# Changing a minibinder against a STAS/SEC14 domain protein

The target is a STAS/SEC14 domain-containing protein from Myxococcota.

Target sequence: MSECIFKWVKKDDLMVGVNTAGPIDDKTWAAFMEDFTAGDFSYYIGGTLGILEVSPVQRRQAAVALREHSMGLVVITDDVLVRGVVTAVSWLGAKVRSFAWKDFDRAMDHINIVDRKQEVTEILDRLRAECLAELEAQREERRRSLHG

Starting binder: MLLERRYTRAHARALWRLFDPDERAAARAMARSPRYRPIYERVLDELADDDDDDDEDDPETRAEAFVIAILREDN

Computed backbone of the complex, before any changes:
């Protein structure tokens, strides 16, 4: 069972991240929640590169933090299951919403940062490249360890 | 006759299994709300059209209809 690669950066009043497929390990989740609850951000903008698995406990912790810190969350994803889970979390009172990748312009409009769209795109592209490079490095290490 | 299949019965079943009890309770409440009720009824009719059985009383079909209706309206 492969855990996702999850990378994020802090930029002014935004937190921007990218996840690959899979569950989020507890150490990574704790580090994310520490940054997330720092109180410095108006929104987290996250892009998924596959089926992200956020556990019920993790979803509840995120929802509480969003409310306590008056922070919003936007998820850009083509995964129907992720979109459904985000919708359910919103019913519980959290300021969350999801958009498909083709609807990225609508996501930026929703949080009123259309004038920063290029900046967010560049960050997402960089994080995507970093996540994919780490996946390839993991595959390479597994191949090497099999030649022992 | 190009059909957009954003949300299928398989998606609805998978999602329902992922929901915790609070999320399921919220989904049932939302399905009864004025915002979602017309969409829920339309989806239930669509799912009933597909087979020879009387599906309106089937709990699985109702749960699937709840999920599809809400996802269509919000996405």
């Amino acid at each position: 069972m492969s855990e996702c690669i999850f990378k994020w950066v802090k930029k002014d009043d935004l937190m921007v991240g990218v996840n690959t497929a899979g569950p989020i390990d507890d150490k990574t989740w704790a580090a994310f929640m520490e940054d997330f609850t720092a109180g410095d951000f108006s929104y987290y903008i996250g892009g998924t590169l596959g089926i992200l698995e956020v556990s019920p406990v993790q979803r509840r912790q995120a929802a509480v933090a969003l409310r306590e810190h008056s922070m919003g969350l936007v998820v850009i994803t083509d995964d129907v299951l992720v979109r459904g889970v985000v919708t359910a979390v919103s019913w519980l009172g959290a300021k969350v919403r999801s958009f498909a990748w083709k609807d990225f312009d609508r996501a930026m409009d929703h949080i009123n940062i259309v004038d920063r769209k290029q900046e967010v795109t560049e960050i997402l592209d960089r994080l995507r490249a970093e996540c994919l490079a780490e996946l390839e490095a993991q595959r390479e290490e597994r191949r090497r360890s099999l030649h022992g | 006759m190009l059909l957009e299949r954003r949300y299928t019965r398989a998606h609805a079943r998978a999602l329902w299994r992922l929901f915790d009890p609070d999320e399921r309770a919220a989904a049932r409440a939302m399905a009864r709300s004025p915002r979602y009720r017309p969409i829920y009824e339309r989806v239930l009719d669509e799912l009933a059209d597909d087979d020879d059985d009387d599906d309106e009383d089937d709990p699985e079909t109702r749960a699937e209809a709840f999920v599809i209706a809400i996802l269509r309206e919000d996405n």

All structures here are predicted, and every outcome is computed from their interfaces rather than measured.

## Helices 1 and 2 and the loop between them

The first step is A27G, in binder helix 2, where Ala27 rests against the target's Trp91. According to the prediction, this makes the binder worse at holding the target. The variant has no reliable placement, perhaps because glycine removes the contacting methyl group and loosens the helix.

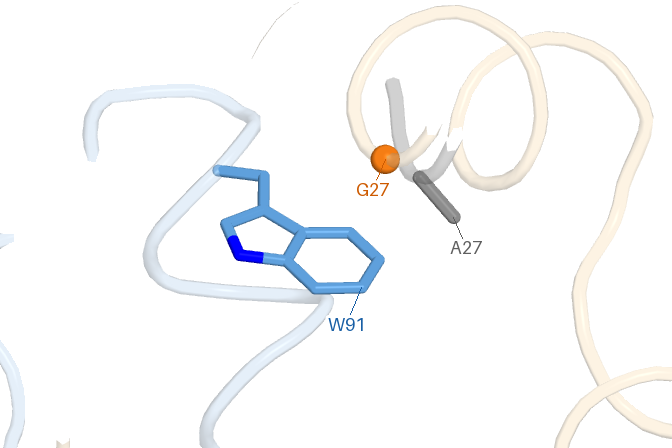
A27G beside the target's Trp91, with the old side chain gray, the new one orange and target residues blue. Dashes in these pictures mark polar contacts in a single prediction; a bond that most other predictions lack is treated as absent in the text.

The next step pairs F19W with D22N. The binder's loop residue Phe19 touches the target's Ala88, and its Asp22 forms a salt bridge with the target's Arg60. When both changes are applied, binding should stay about the same, and neither is kept. Trp19 spreads over the target's Gly84, Val85, Ala88 and Trp91 and hydrogen-bonds to the Gly84 backbone. Asn22 only grazes the target's Leu92, and the binder's Leu18 loses its backbone hydrogen bond to the target's Arg59. Gains and losses may cancel.

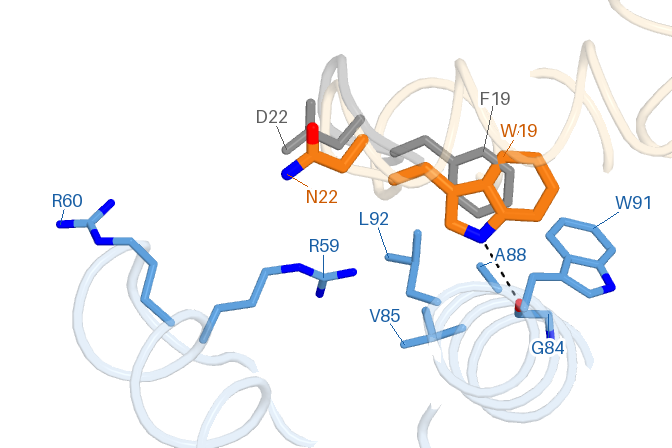
F19W and D22N with the target's Arg59, Arg60, Gly84, Val85, Ala88, Trp91 and Leu92.

H11E alters helix 1, where the binder's His11 lies against the target's Val80. Compared with the running best, it produces looser predicted binding. No dependable complex emerges, and a negative charge may be unwelcome beside the nonpolar valine.

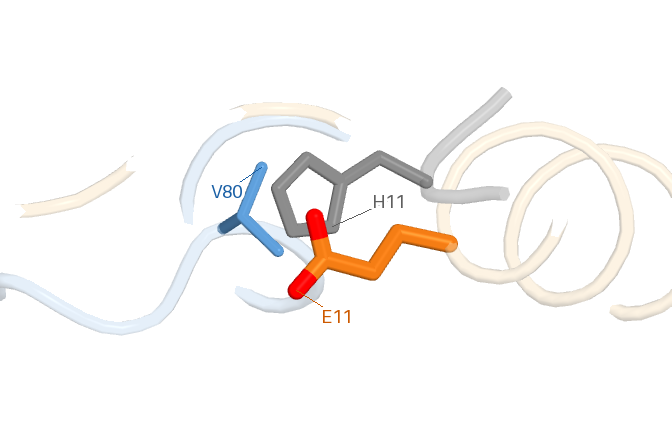
H11E near the target's Val80.

L15A shortens a helix 1 leucine that covers the target's Leu81, Gly84 and Val85. The change appears detrimental to predicted binding. The binder's position becomes uncertain, plausibly because alanine cannot fill this hydrophobic patch.

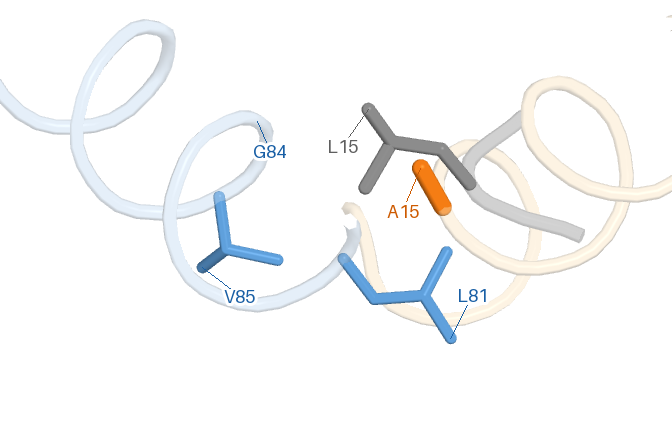
L15A with the target's Leu81, Gly84 and Val85.

A27L puts a larger side chain where the binder's alanine meets the target's Trp91. Predicted affinity is far lower than for the running best, and the model finds no convincing fit. Since glycine also fares badly, the space seems sized for a methyl group.

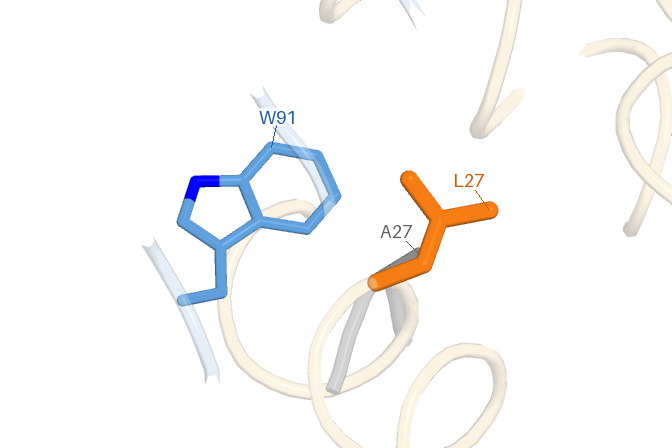
A27L beside the target's Trp91.

## Helices 3 and 4

A63V changes a residue in binder helix 4 that has no steady contact with the target. It is likely to benefit binding, by the prediction, and becomes the running best. Val63 makes no lasting contact either, so the contacts do not explain the gain. Better packing within the binder is one possibility.

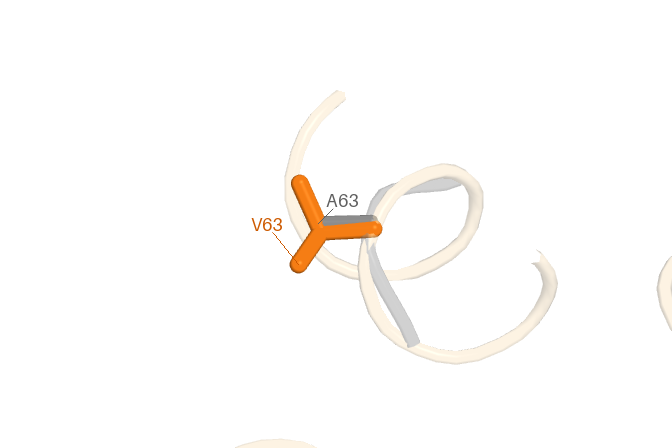
A63V, with no target residue close enough to draw.

Y36N and D74N come together. The binder's Tyr36, in helix 3, brushes the target's Trp91, while Asp74, in helix 4, leans on the target's Thr87. The prediction has this pair holding the target better, and both join A63V in the running best.

Asn36 has no steady contact, but Asn74 makes a backbone hydrogen bond with the target's Arg83 and another hydrogen bond with Thr87. The binder's Phe66 now reaches the target's Trp91, and its Asn75 meets the target's Val80 as His11 lets go. Asparagine can both donate and accept hydrogen bonds, which may suit position 74, though neither change is tested alone.

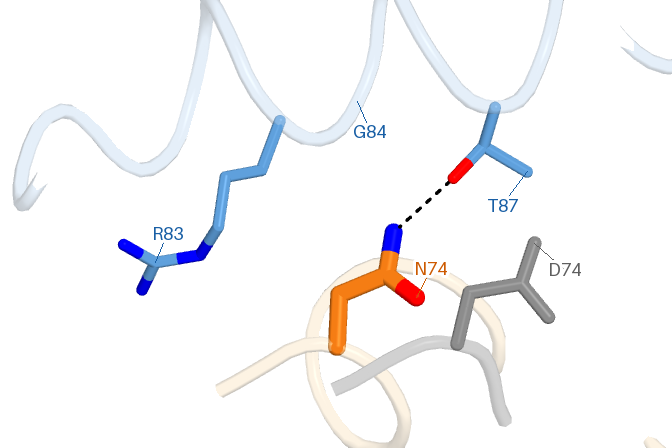
D74N with the target's Arg83, Gly84 and Thr87.

## The stretch from Leu15 to Ala27

F19L is paired with A26T. The binder's Phe19 now spans the target's Val85, Ala88 and Trp91, and Ala26 in helix 2 also touches Trp91. With these changes, the modelled grip should weaken greatly. Thr26 still meets Trp91, but Leu19 reaches only Val85, and the binder's Leu15 loses the target's Leu81. Losing the broad ring may matter, although threonine could share the blame.

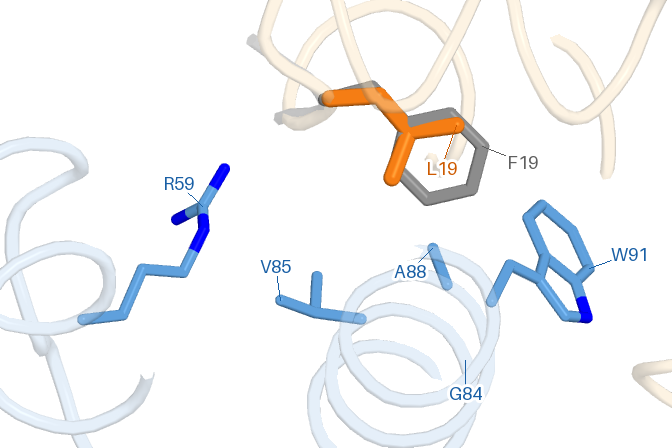
F19L with the target's Arg59, Gly84, Val85, Ala88 and Trp91.

L18I rearranges a helix 1 side chain that touches the target's Leu81 and Val85, at a position with a backbone hydrogen bond to Arg59. It gives looser predicted binding than the running best. Ile18 keeps the hydrogen bond and Leu81 but misses Val85, and the binder's Phe19 slips off the target's Trp91. Leucine's shape seems to cover this surface better.

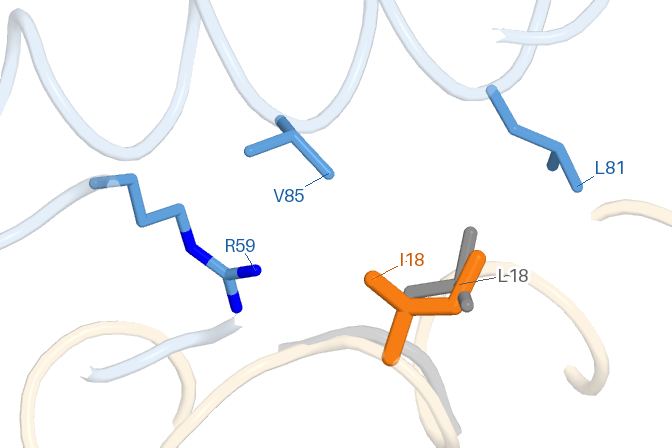
L18I with the target's Arg59, Leu81 and Val85.

E23P replaces the helix 2 glutamate that forms a salt bridge with the target's Arg59 and rests on Ala88. It appears highly detrimental to predicted binding. The model cannot settle on a complex. Proline removes the charge, a likely cost, and may also distort the helix.

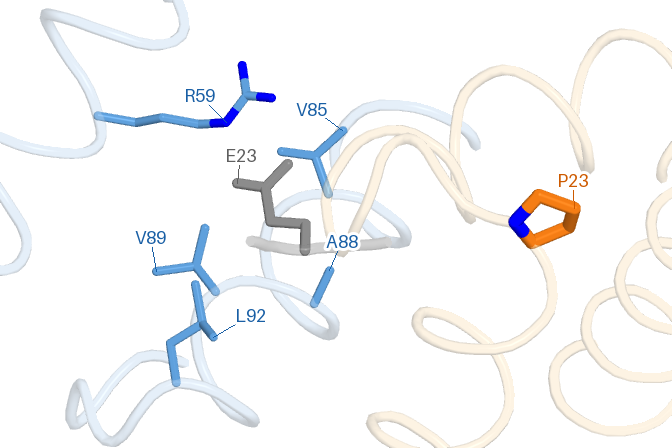
E23P laid onto the earlier design's pose, with the target's Arg59, Val85, Ala88, Val89 and Leu92.

L15Q and A27K change the binder leucine over the target's Leu81, Gly84 and Val85 and the binder alanine against its Trp91. Computed affinity falls far below that of the running best, with no trustworthy arrangement. Glutamine is polar for a greasy patch and lysine is long for a tight space, so either could be responsible.

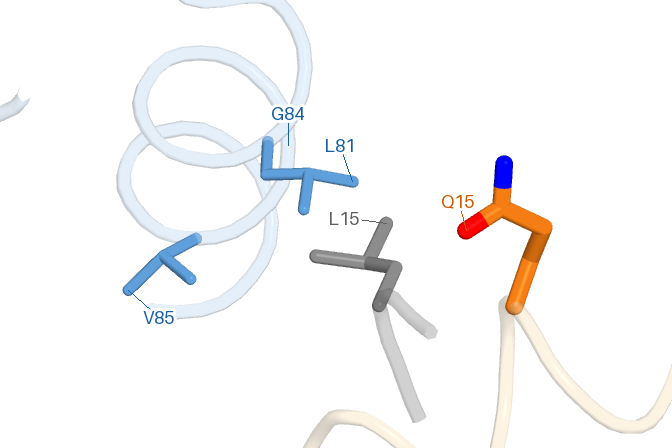
L15Q laid onto the earlier design's pose, with the target's Leu81, Gly84 and Val85.

L18E and I70E introduce two acids. The binder's Leu18 contacts the target's Arg59, Leu81 and Val85, while Ile70 in helix 4 lies on the target's Thr87 and Trp91. The pair is predicted to be very harmful to binding.

Glu18 retains only the backbone hydrogen bond to Arg59. Glu70 touches and hydrogen-bonds to Trp91 but leaves Thr87. Some contacts form elsewhere, yet the binder's Leu15 and Phe19 both lose Val85. A new hydrogen bond probably cannot repay the lost hydrophobic cover and the cost of partly burying charges.

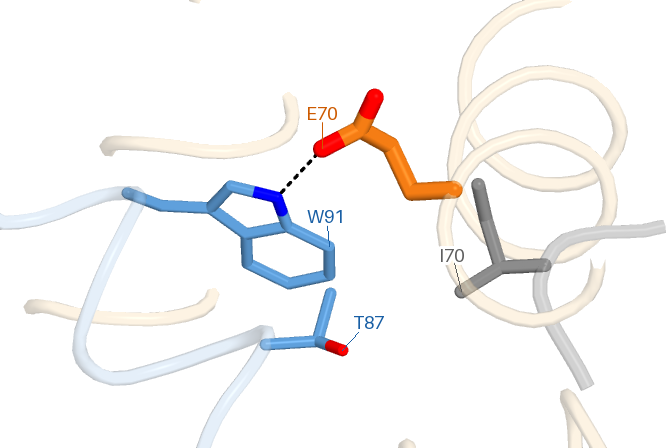
I70E with the target's Thr87 and Trp91.

F19I acts alone on the binder ring that spans the target's Val85, Ala88 and Trp91. According to the prediction, it leaves the binder far worse at holding the target. Ile19 touches only Ala88. The binder's Glu23 picks up the target's Val89 and Leu92, while its Leu15 loses the target's Leu81. Together with the tryptophan and leucine variants, this suggests that position 19 needs a broad aromatic side chain.

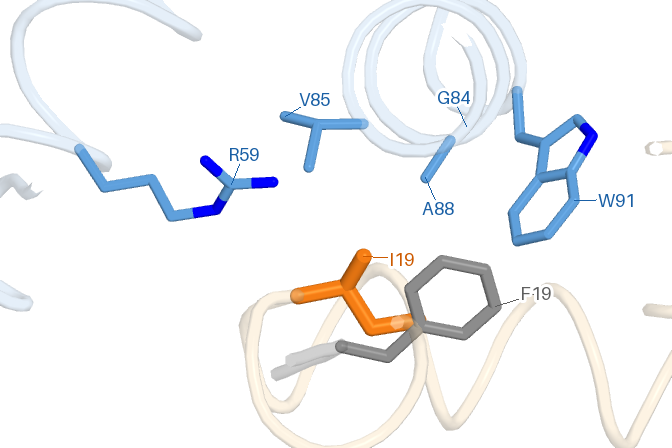
F19I with the target's Arg59, Gly84, Val85, Ala88 and Trp91.

E23I returns to the binder glutamate that pairs with the target's Arg59 and touches Ala88. When it is applied, predicted binding weakens sharply. Ile23 contacts the target's Ala88, Val89, Trp91 and Leu92, but the salt bridge is gone. The binder's Phe19, Ala26 and Asn75 also lose the target's Val85, Trp91 and Val80, respectively. As with proline, the missing charge is a likely cause, and extra hydrophobic contact does not make up for it.

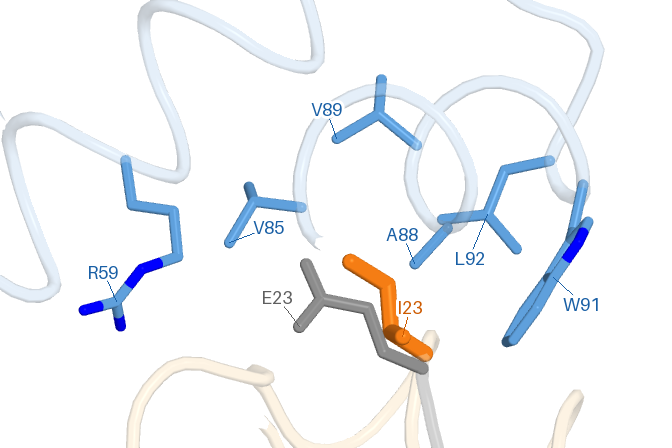
E23I with the target's Arg59, Val85, Ala88, Val89, Trp91 and Leu92.

A26V enlarges another binder alanine facing the target's Trp91. It produces much looser predicted binding than the running best, and the docking is uncertain. Valine, like the threonine tried earlier, branches close to the backbone, which may crowd the tryptophan or strain the helix.

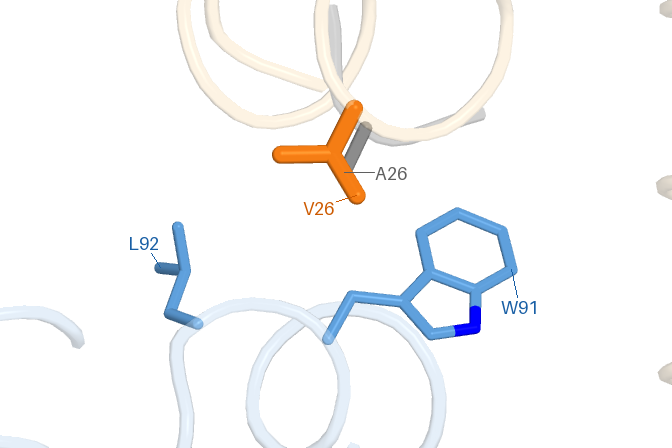
A26V with the target's Trp91 and Leu92.

## The helix contacts and the acidic loop

A27L is tried again, now with N74F. The binder's Ala27 touches the target's Trp91, and its Asn74 hydrogen-bonds to the target's Arg83 and Thr87. The combination appears severely detrimental to predicted binding, and no credible complex results. Phenylalanine cannot make side-chain hydrogen bonds, but A27L is already damaging alone, so the effect of N74F is unknown.

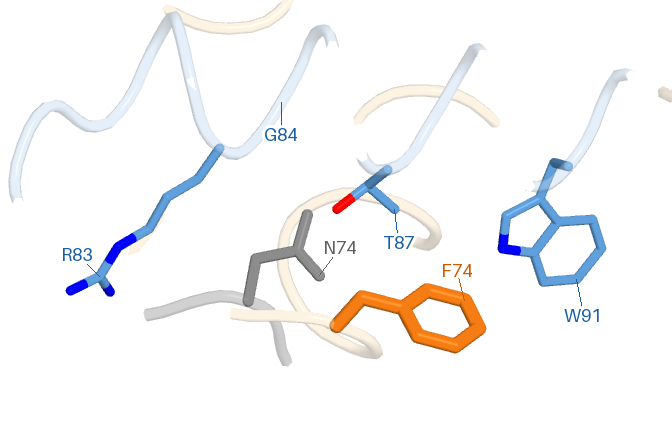
N74F with the target's Arg83, Gly84, Thr87 and Trp91.

L15V trims the binder leucine covering the target's Leu81, Gly84 and Val85. Predicted affinity is much lower than for the running best. Val15 keeps Leu81 and Gly84 but misses Val85, which the binder's Phe19 also loses as it gains Gly84. The binder's Leu71 replaces Asn75 against the target's Val80. All the variants at position 15 are consistent with a need for both leucine's reach and its nonpolar character.

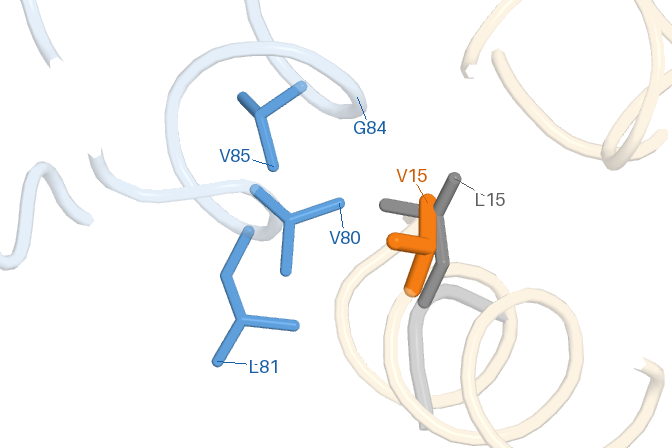
L15V with the target's Val80, Leu81, Gly84 and Val85.

M30P replaces a helix 2 methionine that lies against the target's Trp91. The prediction makes this likely to be very detrimental to binding. The binder has no well-defined placement, probably because proline both disrupts the helix and removes a long nonpolar contact.

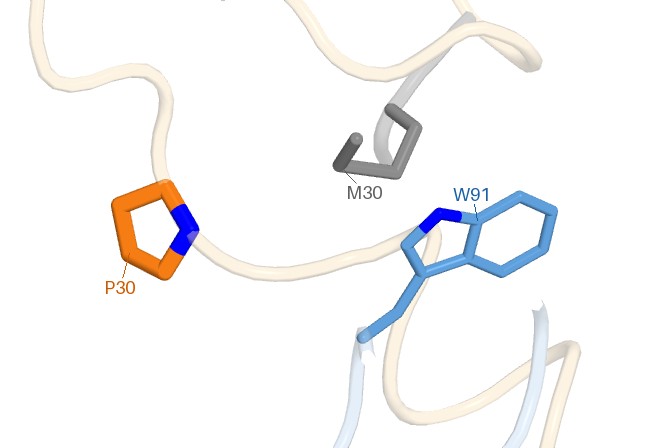
M30P laid onto the earlier design's pose, with the target's Trp91.

E56P falls in an acidic binder loop, where Glu56 has no steady target contact. According to the prediction, it makes the binder better at holding the target, and it is kept. The new proline makes no lasting contact either. It may stiffen the loop, but the contacts offer no explanation.

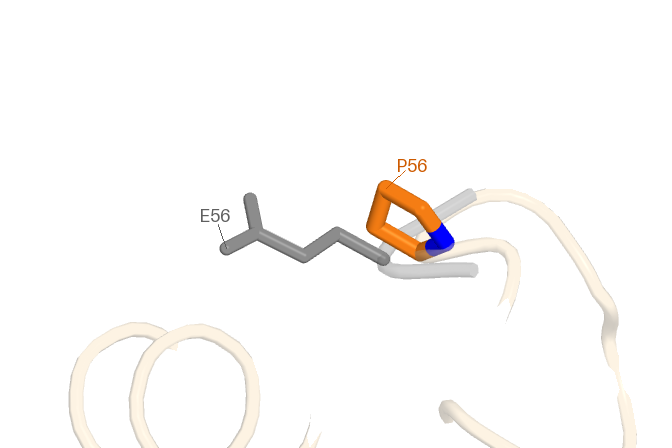
E56P, with no target residue close enough to draw.

## The interface as a whole

The best design overall carries Y36N, E56P, A63V and D74N. Its predicted binding is far better than that of the starting binder, and its interface is modelled with confidence.

Final binder: MLLERRYTRAHARALWRLFDPDERAAARAMARSPRNRPIYERVLDELADDDDDDDPDDPETRVEAFVIAILRENN

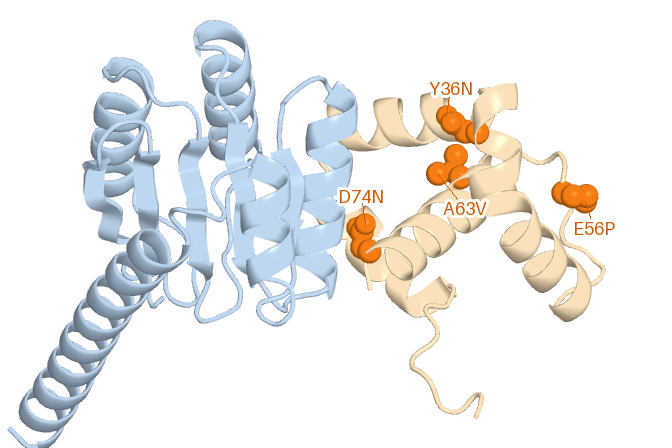
The final complex, with the target pale blue, the binder pale orange and the side chains that differ from the start as orange spheres.

The predictions favor close hydrophobic cover of the target's Leu81, Gly84, Val85 and Ala88, supplied by leucines at binder positions 15 and 18 and an aromatic ring at 19. Around the target's Trp91, they favor alanines at binder positions 26 and 27, with the nonpolar Met30, Phe66 and Ile70 alongside.

Polar contacts flank this core. The favored binder pairs Glu23 with the target's Arg59 and offers Asn74 and Asn75 for hydrogen bonds in the region of the target's Arg83 and Thr87. It also keeps Asp22 against the target's Arg60, though that salt bridge can be lost without net cost when F19W accompanies the change.

Away from the interface, the predictions favor valine at binder position 63 and proline at 56. They argue against shortening or reshaping the two leucines, enlarging the two alanines or putting glycine at 27, removing the charge at 23, adding charges over nonpolar target surface, and placing proline in helix 2.